Side-chain requirements of a nanobody against a UPF0250 protein

This site asks a binder to cover exposed aromatic and aliphatic side chains, spread over strands, a helix and loops, while accommodating the charges and backbone polar groups among them. The target is the UPF0250 protein SAMN05660831_01950 from Pseudomonadota, and the binder is a 122-residue nanobody.

Target sequence: MSEEETAFEFPCTFPLKVMGSHDEAFESEVLALVRDHVGEPGEEAIQRRASRNGRYLSLTVTFTATSKAQLDDLYRALNASDRVLMTL

Starting nanobody: QVQLVETGGGLVQPGGSLRLSCTASGFTISNHAMYWVRQAPGKGLEWLSGIALITGIPSYARSVKGRFTISRDNAKNTLYLQMNSLQPDDTAVYFCVKGTVNKETLTWTEYWGQGTQVTVSS

A model of the two together, with the target as the first chain:
């Protein structure tokens, strides 16, 4: 257990990584879902990276996660979105 | 030392099926984001399917949804990709990828397997 990299103790600072189509609607939807579940991320908490061919956008949004249940709820909401292709 | 070894690639006829395996060592796959990526000849990388880090919820690219199924066997520390209804444009090298968070820097890092070739041809 102590050697496993992903065993998280809450509360923790968590860098959510989400991938979707490279458009503004994807980013707006992800940020709205993050806000609704964990609070408004500051501008510096958001990192954007386009894929090599420009087809996808990767968003990394860093926030304080207070429980696994909170993260589960956020991930379910993200996975229900037609705009989200993959959540990590 | 982290290792990912993909197996199960090969030659298959159109409409056929293959099951890819990715056996991990040096870490426990159930505690990490795990996903499949492919690269067709002369094309960029294409993300196919993944299992999320915390939730374990699978996701799929539209191009493979309904045809491919991601799963894992935690006892064997192995990730799978079941591929059905394969077509010539599924021909590619398929990579297993581990996504992990460095808790000190809060950044994602990736470790890639060597890849396995899938060829769909009559």
């Amino acid at each position: 257990m102590s050697e496993e990299e992903t065993a998280f103790e809450f509360p923790c600072t968590f860098p959510l990584k989400v991938m979707g189509s490279h458009d503004e609607a994807f980013e707006s939807e992800v940020l709205a879902l993050v806000r609704d579940h964990v609070g408004e991320p500051g501008e510096e908490a958001i990192q954007r990276r386009a894929s090599r061919n420009g087809r996808y956008l990767s968003l990394t949004v860093t926030f304080t996660a207070t429980s696994k249940a909170q993260l589960d709820d956020l991930y379910r909401a993200l996975n229900a979105s037609d705009r989200v292709l993959m959540t990590l | 030392q982290v290792q990912l070894v993909e197996t199960g690639g090969g030659l298959v006829q159109p409409g056929g099926s293959l099951r890819l395996s990715c056996t991990a060592s040096g870490f426990t796959i159930s505690n990490h984001a795990m996903y499949w990526v492919r690269q067709a000849p002369g094309k960029g990388l294409e993300w196919l399917s993944g299992i999320a880090l915390i939730t374990g919820i699978p996701s799929y690219a539209r191009s493979v949804k309904g045809r491919f199924t991601i799963s894992r066997d935690n006892a064997k520390n192995t990730l799978y990709l079941q591929m059905n209804s394969l077509q010539p444009d599924d021909t590619a090298v398929y990579f297993c990828v581990k996504g992990t968070v460095n808790k000190e820097t809060l950044t994602w890092t990736e470790y890639w397997g060597q890849g396995t070739q899938v060829t769909v041809s009559s």

All structures and effects on binding are computed estimates, with no experimental test behind them. Numbering is sequential along each chain rather than by an antibody scheme. Each mutant is built on, and compared with, the best design so far, called the baseline.

The binder bearing Thr28Ile/Lys103Asp is predicted to fall far below the baseline. Lys103 in CDR3 normally hydrogen bonds to the backbone of target Ala7 and lies against target Phe8, whereas Thr28 in CDR1 has no consistent partner. The mutant cannot be placed reliably. Aspartate may be a poor fit beside this acidic stretch of the target, although the two substitutions are not separated.

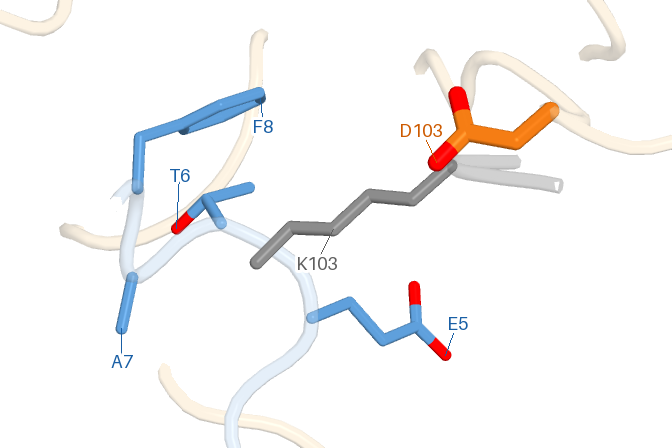
Lys103Asp laid onto the earlier pose, with the old side chain gray, the new one orange and target Glu5, Thr6, Ala7 and Phe8 blue. These views use one predicted model apiece and draw its polar contacts as dashes; the description keeps to bonds found in a majority of the models.

It would seem that Lys103His leaves predicted affinity lower. Histidine still meets target Phe8, but the hydrogen bond to target Ala7 disappears, as does the contact of binder His32 with target Thr6. Lysine's reach and terminal amine probably let it do both jobs at once.

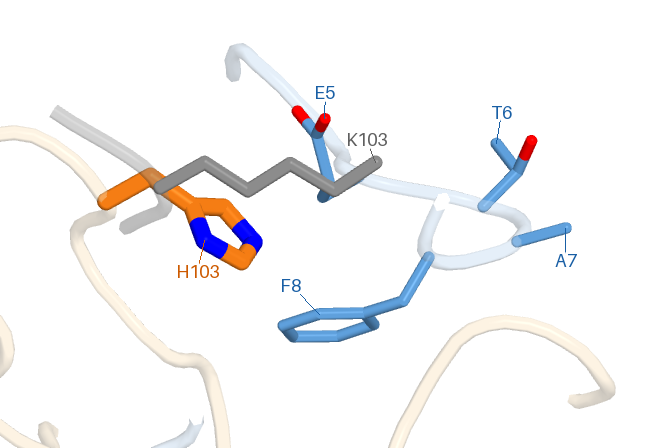
Lys103His beside target Thr6, Ala7 and Phe8.

Put simply, Ile54Val makes the modelled binder stick about as before. Either side chain at this CDR2 position reaches target Phe8, Phe14 and Leu71, so the extra carbon appears dispensable. Binder Leu53 loses its contact with target Phe14 and its backbone hydrogen bond to target Leu88, at no evident net cost. The baseline keeps isoleucine.

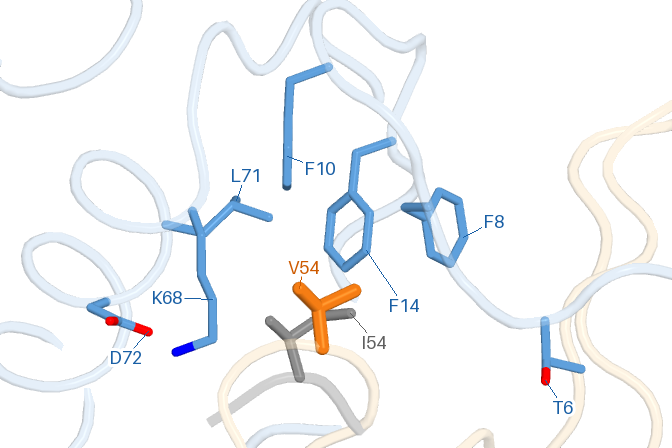
Ile54Val among target Phe8, Phe14 and Leu71.

The Thr28Tyr/Lys103Leu mutant underperforms the baseline by a wide margin in the calculations, and no dependable complex emerges. Leucine could offer hydrocarbon to target Phe8, but its side chain cannot hydrogen bond to target Ala7. That shortcoming fits the other replacements of Lys103, though the new tyrosine may also contribute.

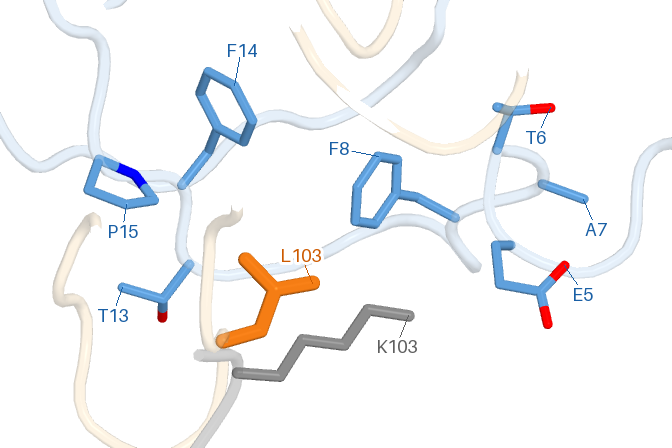
Lys103Leu near target Ala7, Phe8 and Pro15.

Ile57Leu/Thr109Ser appears to raise computed affinity, and both substitutions enter the baseline. Ile57 in CDR2 only grazes Arg76 and Asn79 of the target helix, and leucine extends that light contact to target Asp72 and Tyr75. Position 109 in CDR3 has no steady partner in either form, while binder Asn31 and His32 let go of target Thr6. Leucine may follow the helix better, but neither substitution can be credited alone.

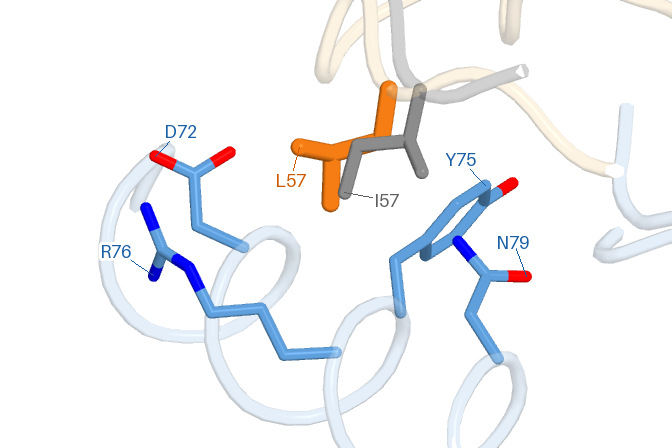
Ile57Leu alongside target Asp72, Tyr75, Arg76 and Asn79.

With Ile54Gln/Lys103Glu, the binder is expected to stick far less tightly. Its placement is uncertain, so only the old contacts can guide us. Glutamine would bring a polar amide to target Phe8, Phe14 and Leu71, and glutamate would remove the amine that serves the backbone of target Ala7. Either could be damaging.

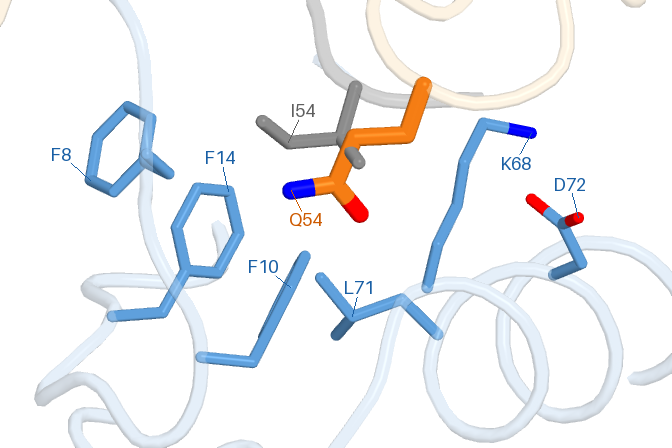
Ile54Gln laid onto the earlier pose, near target Phe8, Phe14 and Leu71.

The binder carrying Ala52Tyr/Val101Tyr is predicted to do much worse than the baseline. Ala52 in CDR2 fits against target Tyr75 and Leu88, and Val101 in CDR3 against target Phe8 and Pro15. The mutant has no well-defined binding mode, plausibly because one or both rings overfill spaces suited to small side chains.

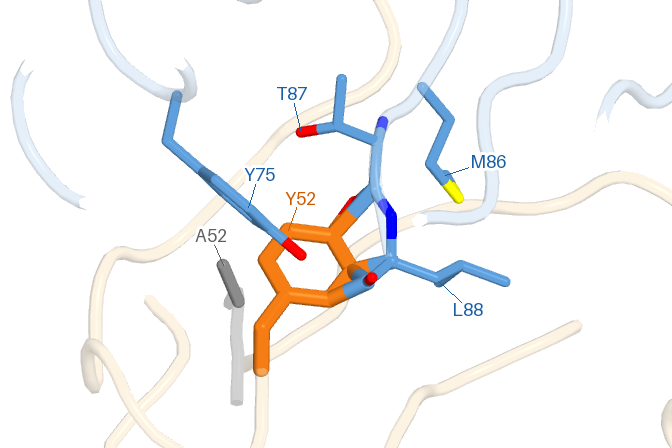
Ala52Tyr with target Tyr75, Met86, Thr87 and Leu88.

Ala52Gly seems to leave modelled affinity far lower. Without the methyl group, this position loses target Tyr75 and only brushes target Thr87 and Leu88. Binder Thr55 also comes off target Leu71 and Asp72, and binder Val101 off target Phe8. New contacts, including a salt bridge from binder Glu110 to target Lys17, do not compensate. The methyl probably both fills a small space and steadies the loop.

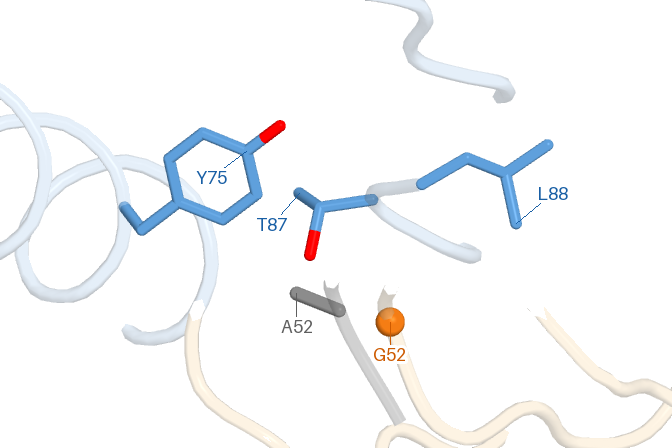
Ala52Gly facing target Tyr75, Thr87 and Leu88.

Leu53Pro/Ile54Val greatly loosens the predicted grip on the target. The original pair covers target Phe8, with Ile54 also reaching target Phe14 and Leu71, but the mutant finds no convincing orientation. Valine was tolerated on the earlier baseline, so suspicion falls on proline, which removes a backbone NH and restricts the shape of CDR2.

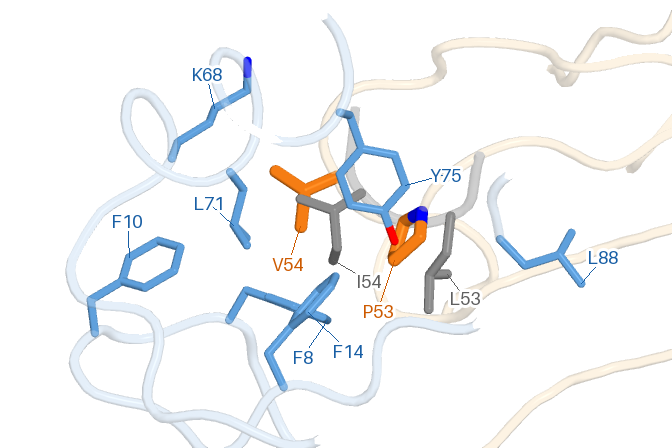
Leu53Pro/Ile54Val near target Phe8, Phe14, Leu71 and Leu88.

The Asn31Phe/Trp108Tyr mutant trails far behind the baseline in the calculations. Phe31 in CDR1 rests on target Glu5, which asparagine scarcely reached. In CDR3, Tyr108 keeps tryptophan's hydrogen bond to the backbone of target Pro15 and its contacts with target Pro15 and Lys17, but loses target Leu88. The smaller ring may be responsible, although a cost from Phe31 cannot be excluded.

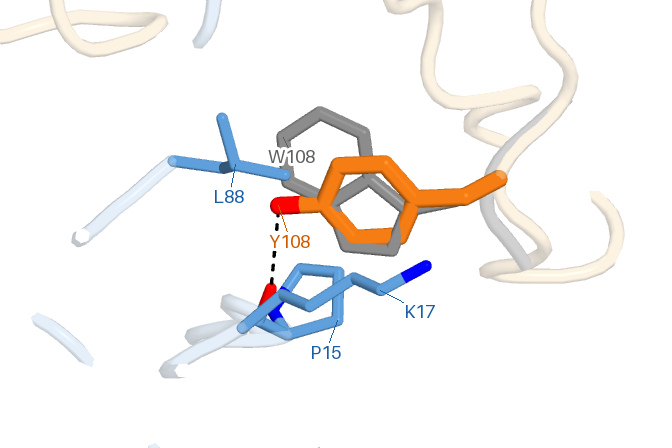
Trp108Tyr against target Pro15, Lys17 and Leu88.

It would seem that Ala52Trp sharply lowers computed affinity. No trustworthy complex results, and an indole is presumably too large for the space that alanine occupies by target Tyr75 and Leu88. Together with glycine, this suggests a narrow tolerance for size.

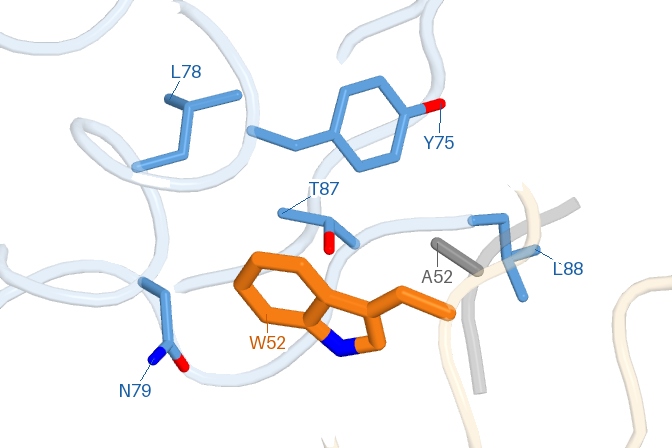
Ala52Trp beside target Tyr75, Asn79 and Leu88.

In short, Thr100Ile/Trp108Gly is expected to make the binder stick much more weakly. Thr100 has no regular contact to lose, whereas glycine removes the whole ring system that spans target Pro15, Lys17 and Leu88. That loss is the likelier cause, though the substitutions come together and the mutant's position is unresolved.

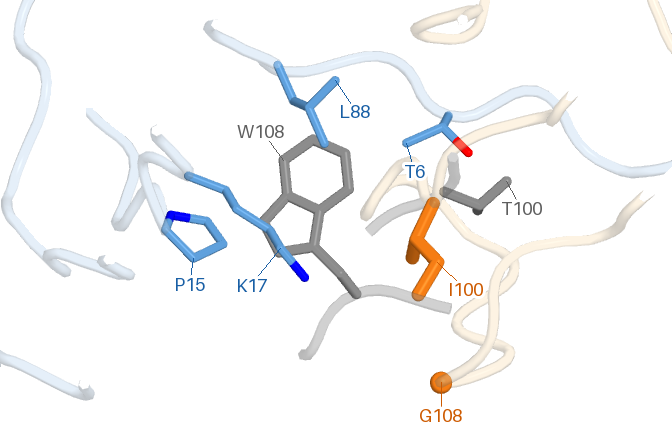
Thr100Ile/Trp108Gly laid onto the earlier pose, with target Thr6, Pro15, Lys17 and Leu88.

The binder bearing Ser59Arg is predicted to underperform the baseline. Ser59 in CDR2 hydrogen bonds to the backbone of target Thr87. Arginine reaches instead to the backbone of target Asn79, Ser81 and Val84, while binder Thr55 and Trp108 lose their packing against target Leu71 and Pro15, respectively. The new hydrogen bonds may come at the price of poorer seating elsewhere.

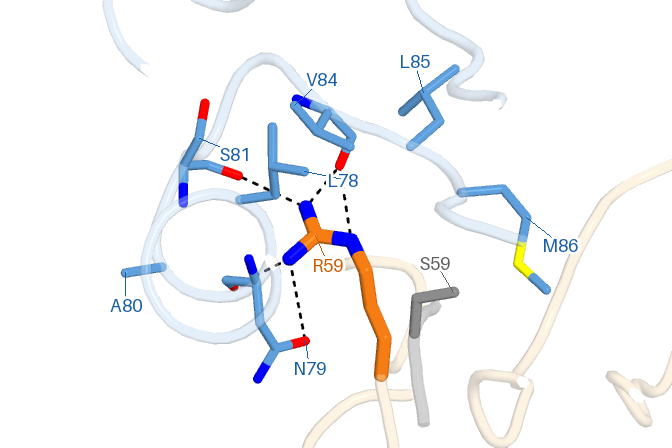
Ser59Arg with target Asn79, Ser81 and Val84.

Tyr35Asp leaves modelled affinity much lower. This CDR1 tyrosine covers target Met86 and Leu88, which aspartate hardly reaches, and binder Thr55 also loses target Leu71. A short carboxylate is probably a poor replacement for a ring over such a nonpolar surface.

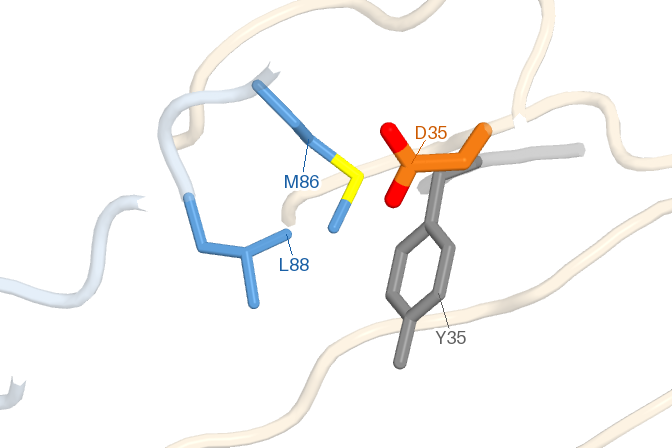
Tyr35Asp opposite target Met86 and Leu88.

Val101Met makes the binder hold less tightly in the model. Methionine retains target Phe8 and Pro15 and adds target Phe14, yet binder Thr55 and Trp108 again lose their packing against target Leu71 and Pro15. The longer side chain may nudge the surrounding interface out of place.

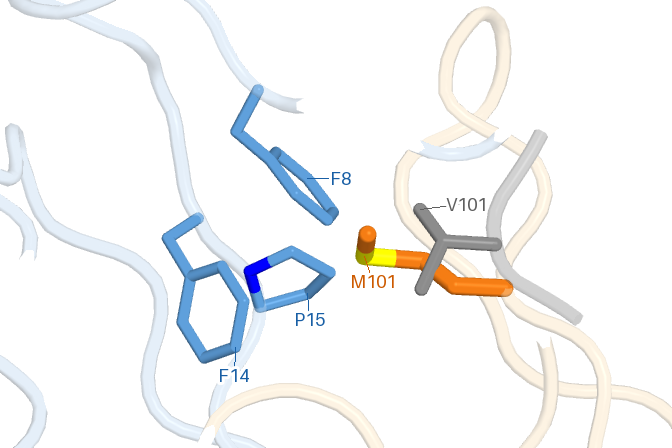
Val101Met among target Phe8, Phe14 and Pro15.

The Ile54Leu/Ser59Thr mutant is computed to fall short of the baseline. Leu54 keeps target Phe8, Phe14 and Leu71 as partners, but Thr59 gives up the hydrogen bond to target Thr87 and merely skims the surface. The missing bond is a plausible cause, though altered branching at position 54 could matter too.

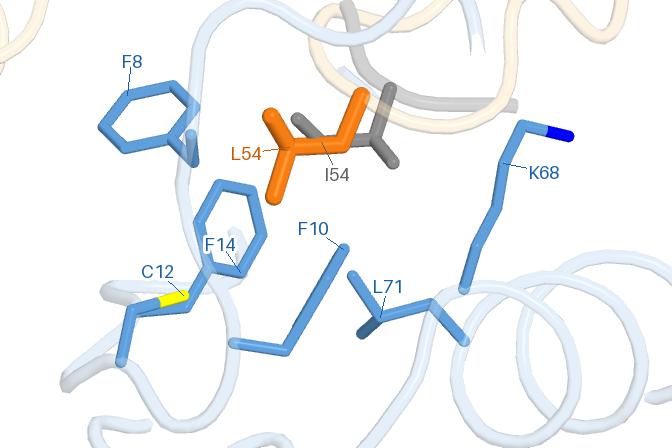
Ile54Leu beside target Phe8, Phe14 and Leu71.

Trp108Val appears to leave predicted affinity far lower, with no secure placement on the target. A valine side chain cannot donate the hydrogen bond to target Pro15 and is unlikely to span target Lys17 and Leu88. This single substitution supports the idea that the indole itself matters.

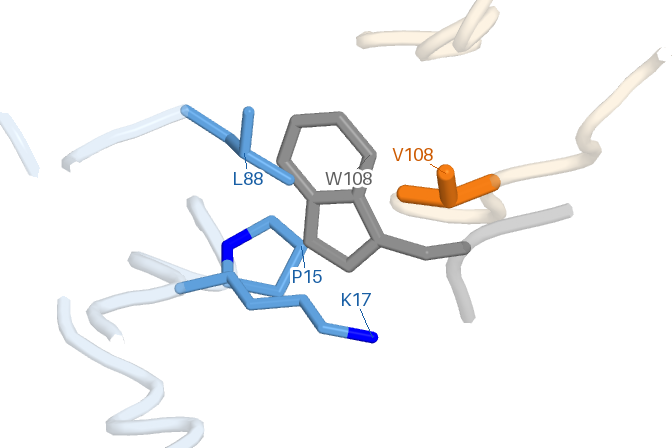
Trp108Val laid onto the earlier pose, by target Pro15, Lys17 and Leu88.

Put simply, Asn31Lys is predicted to make the binder stick more tightly, and it joins the baseline. Like asparagine, lysine makes only glancing contact with target Glu5, while framework Trp47 of the binder gains contact with target Tyr56. Attraction to the target's acidic N-terminal segment is plausible, but the local contacts do not explain the gain.

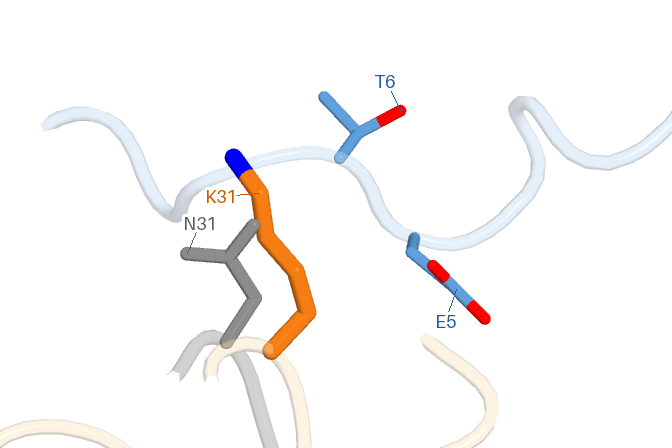
Asn31Lys near target Glu5 and Thr6.

The best design overall carries Asn31Lys/Ile57Leu/Thr109Ser. It ranks far above the start, and its interface is modelled with confidence.

Final nanobody: QVQLVETGGGLVQPGGSLRLSCTASGFTISKHAMYWVRQAPGKGLEWLSGIALITGLPSYARSVKGRFTISRDNAKNTLYLQMNSLQPDDTAVYFCVKGTVNKETLTWSEYWGQGTQVTVSS

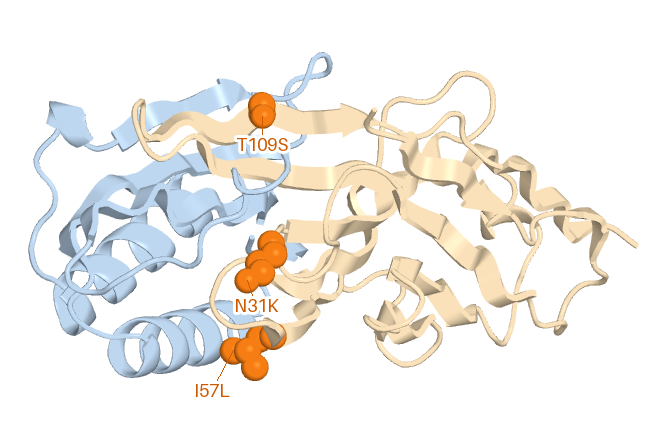
The final complex, with the target pale blue, the binder pale orange and side chains that differ from the start as orange spheres.

The predictions favor closely fitted nonpolar surfaces supported by hydrogen bonds to the target backbone. Binder Leu53, Ile54 and Val101 supply aliphatic cover around target Phe8, with valine also acceptable at 54. Ala52, Thr55 and Leu57 meet target Tyr75, and the aromatic Tyr35 and Trp47 cover target Met86. Trp108 combines broad packing with a hydrogen bond to target Pro15, while Lys103, Ser59 and the backbone of Ala61 engage the target backbone at Ala7, Thr87 and Leu85, respectively. At the edge, lysine is preferred at binder position 31.

The models argue against shrinking or enlarging binder Ala52, replacing Trp108 or Lys103, putting a carboxylate at 35, or lengthening 59 or 101, even when that adds contacts. Proline at 53 and a polar residue at 54 also look unfavorable, though that evidence comes only from paired substitutions.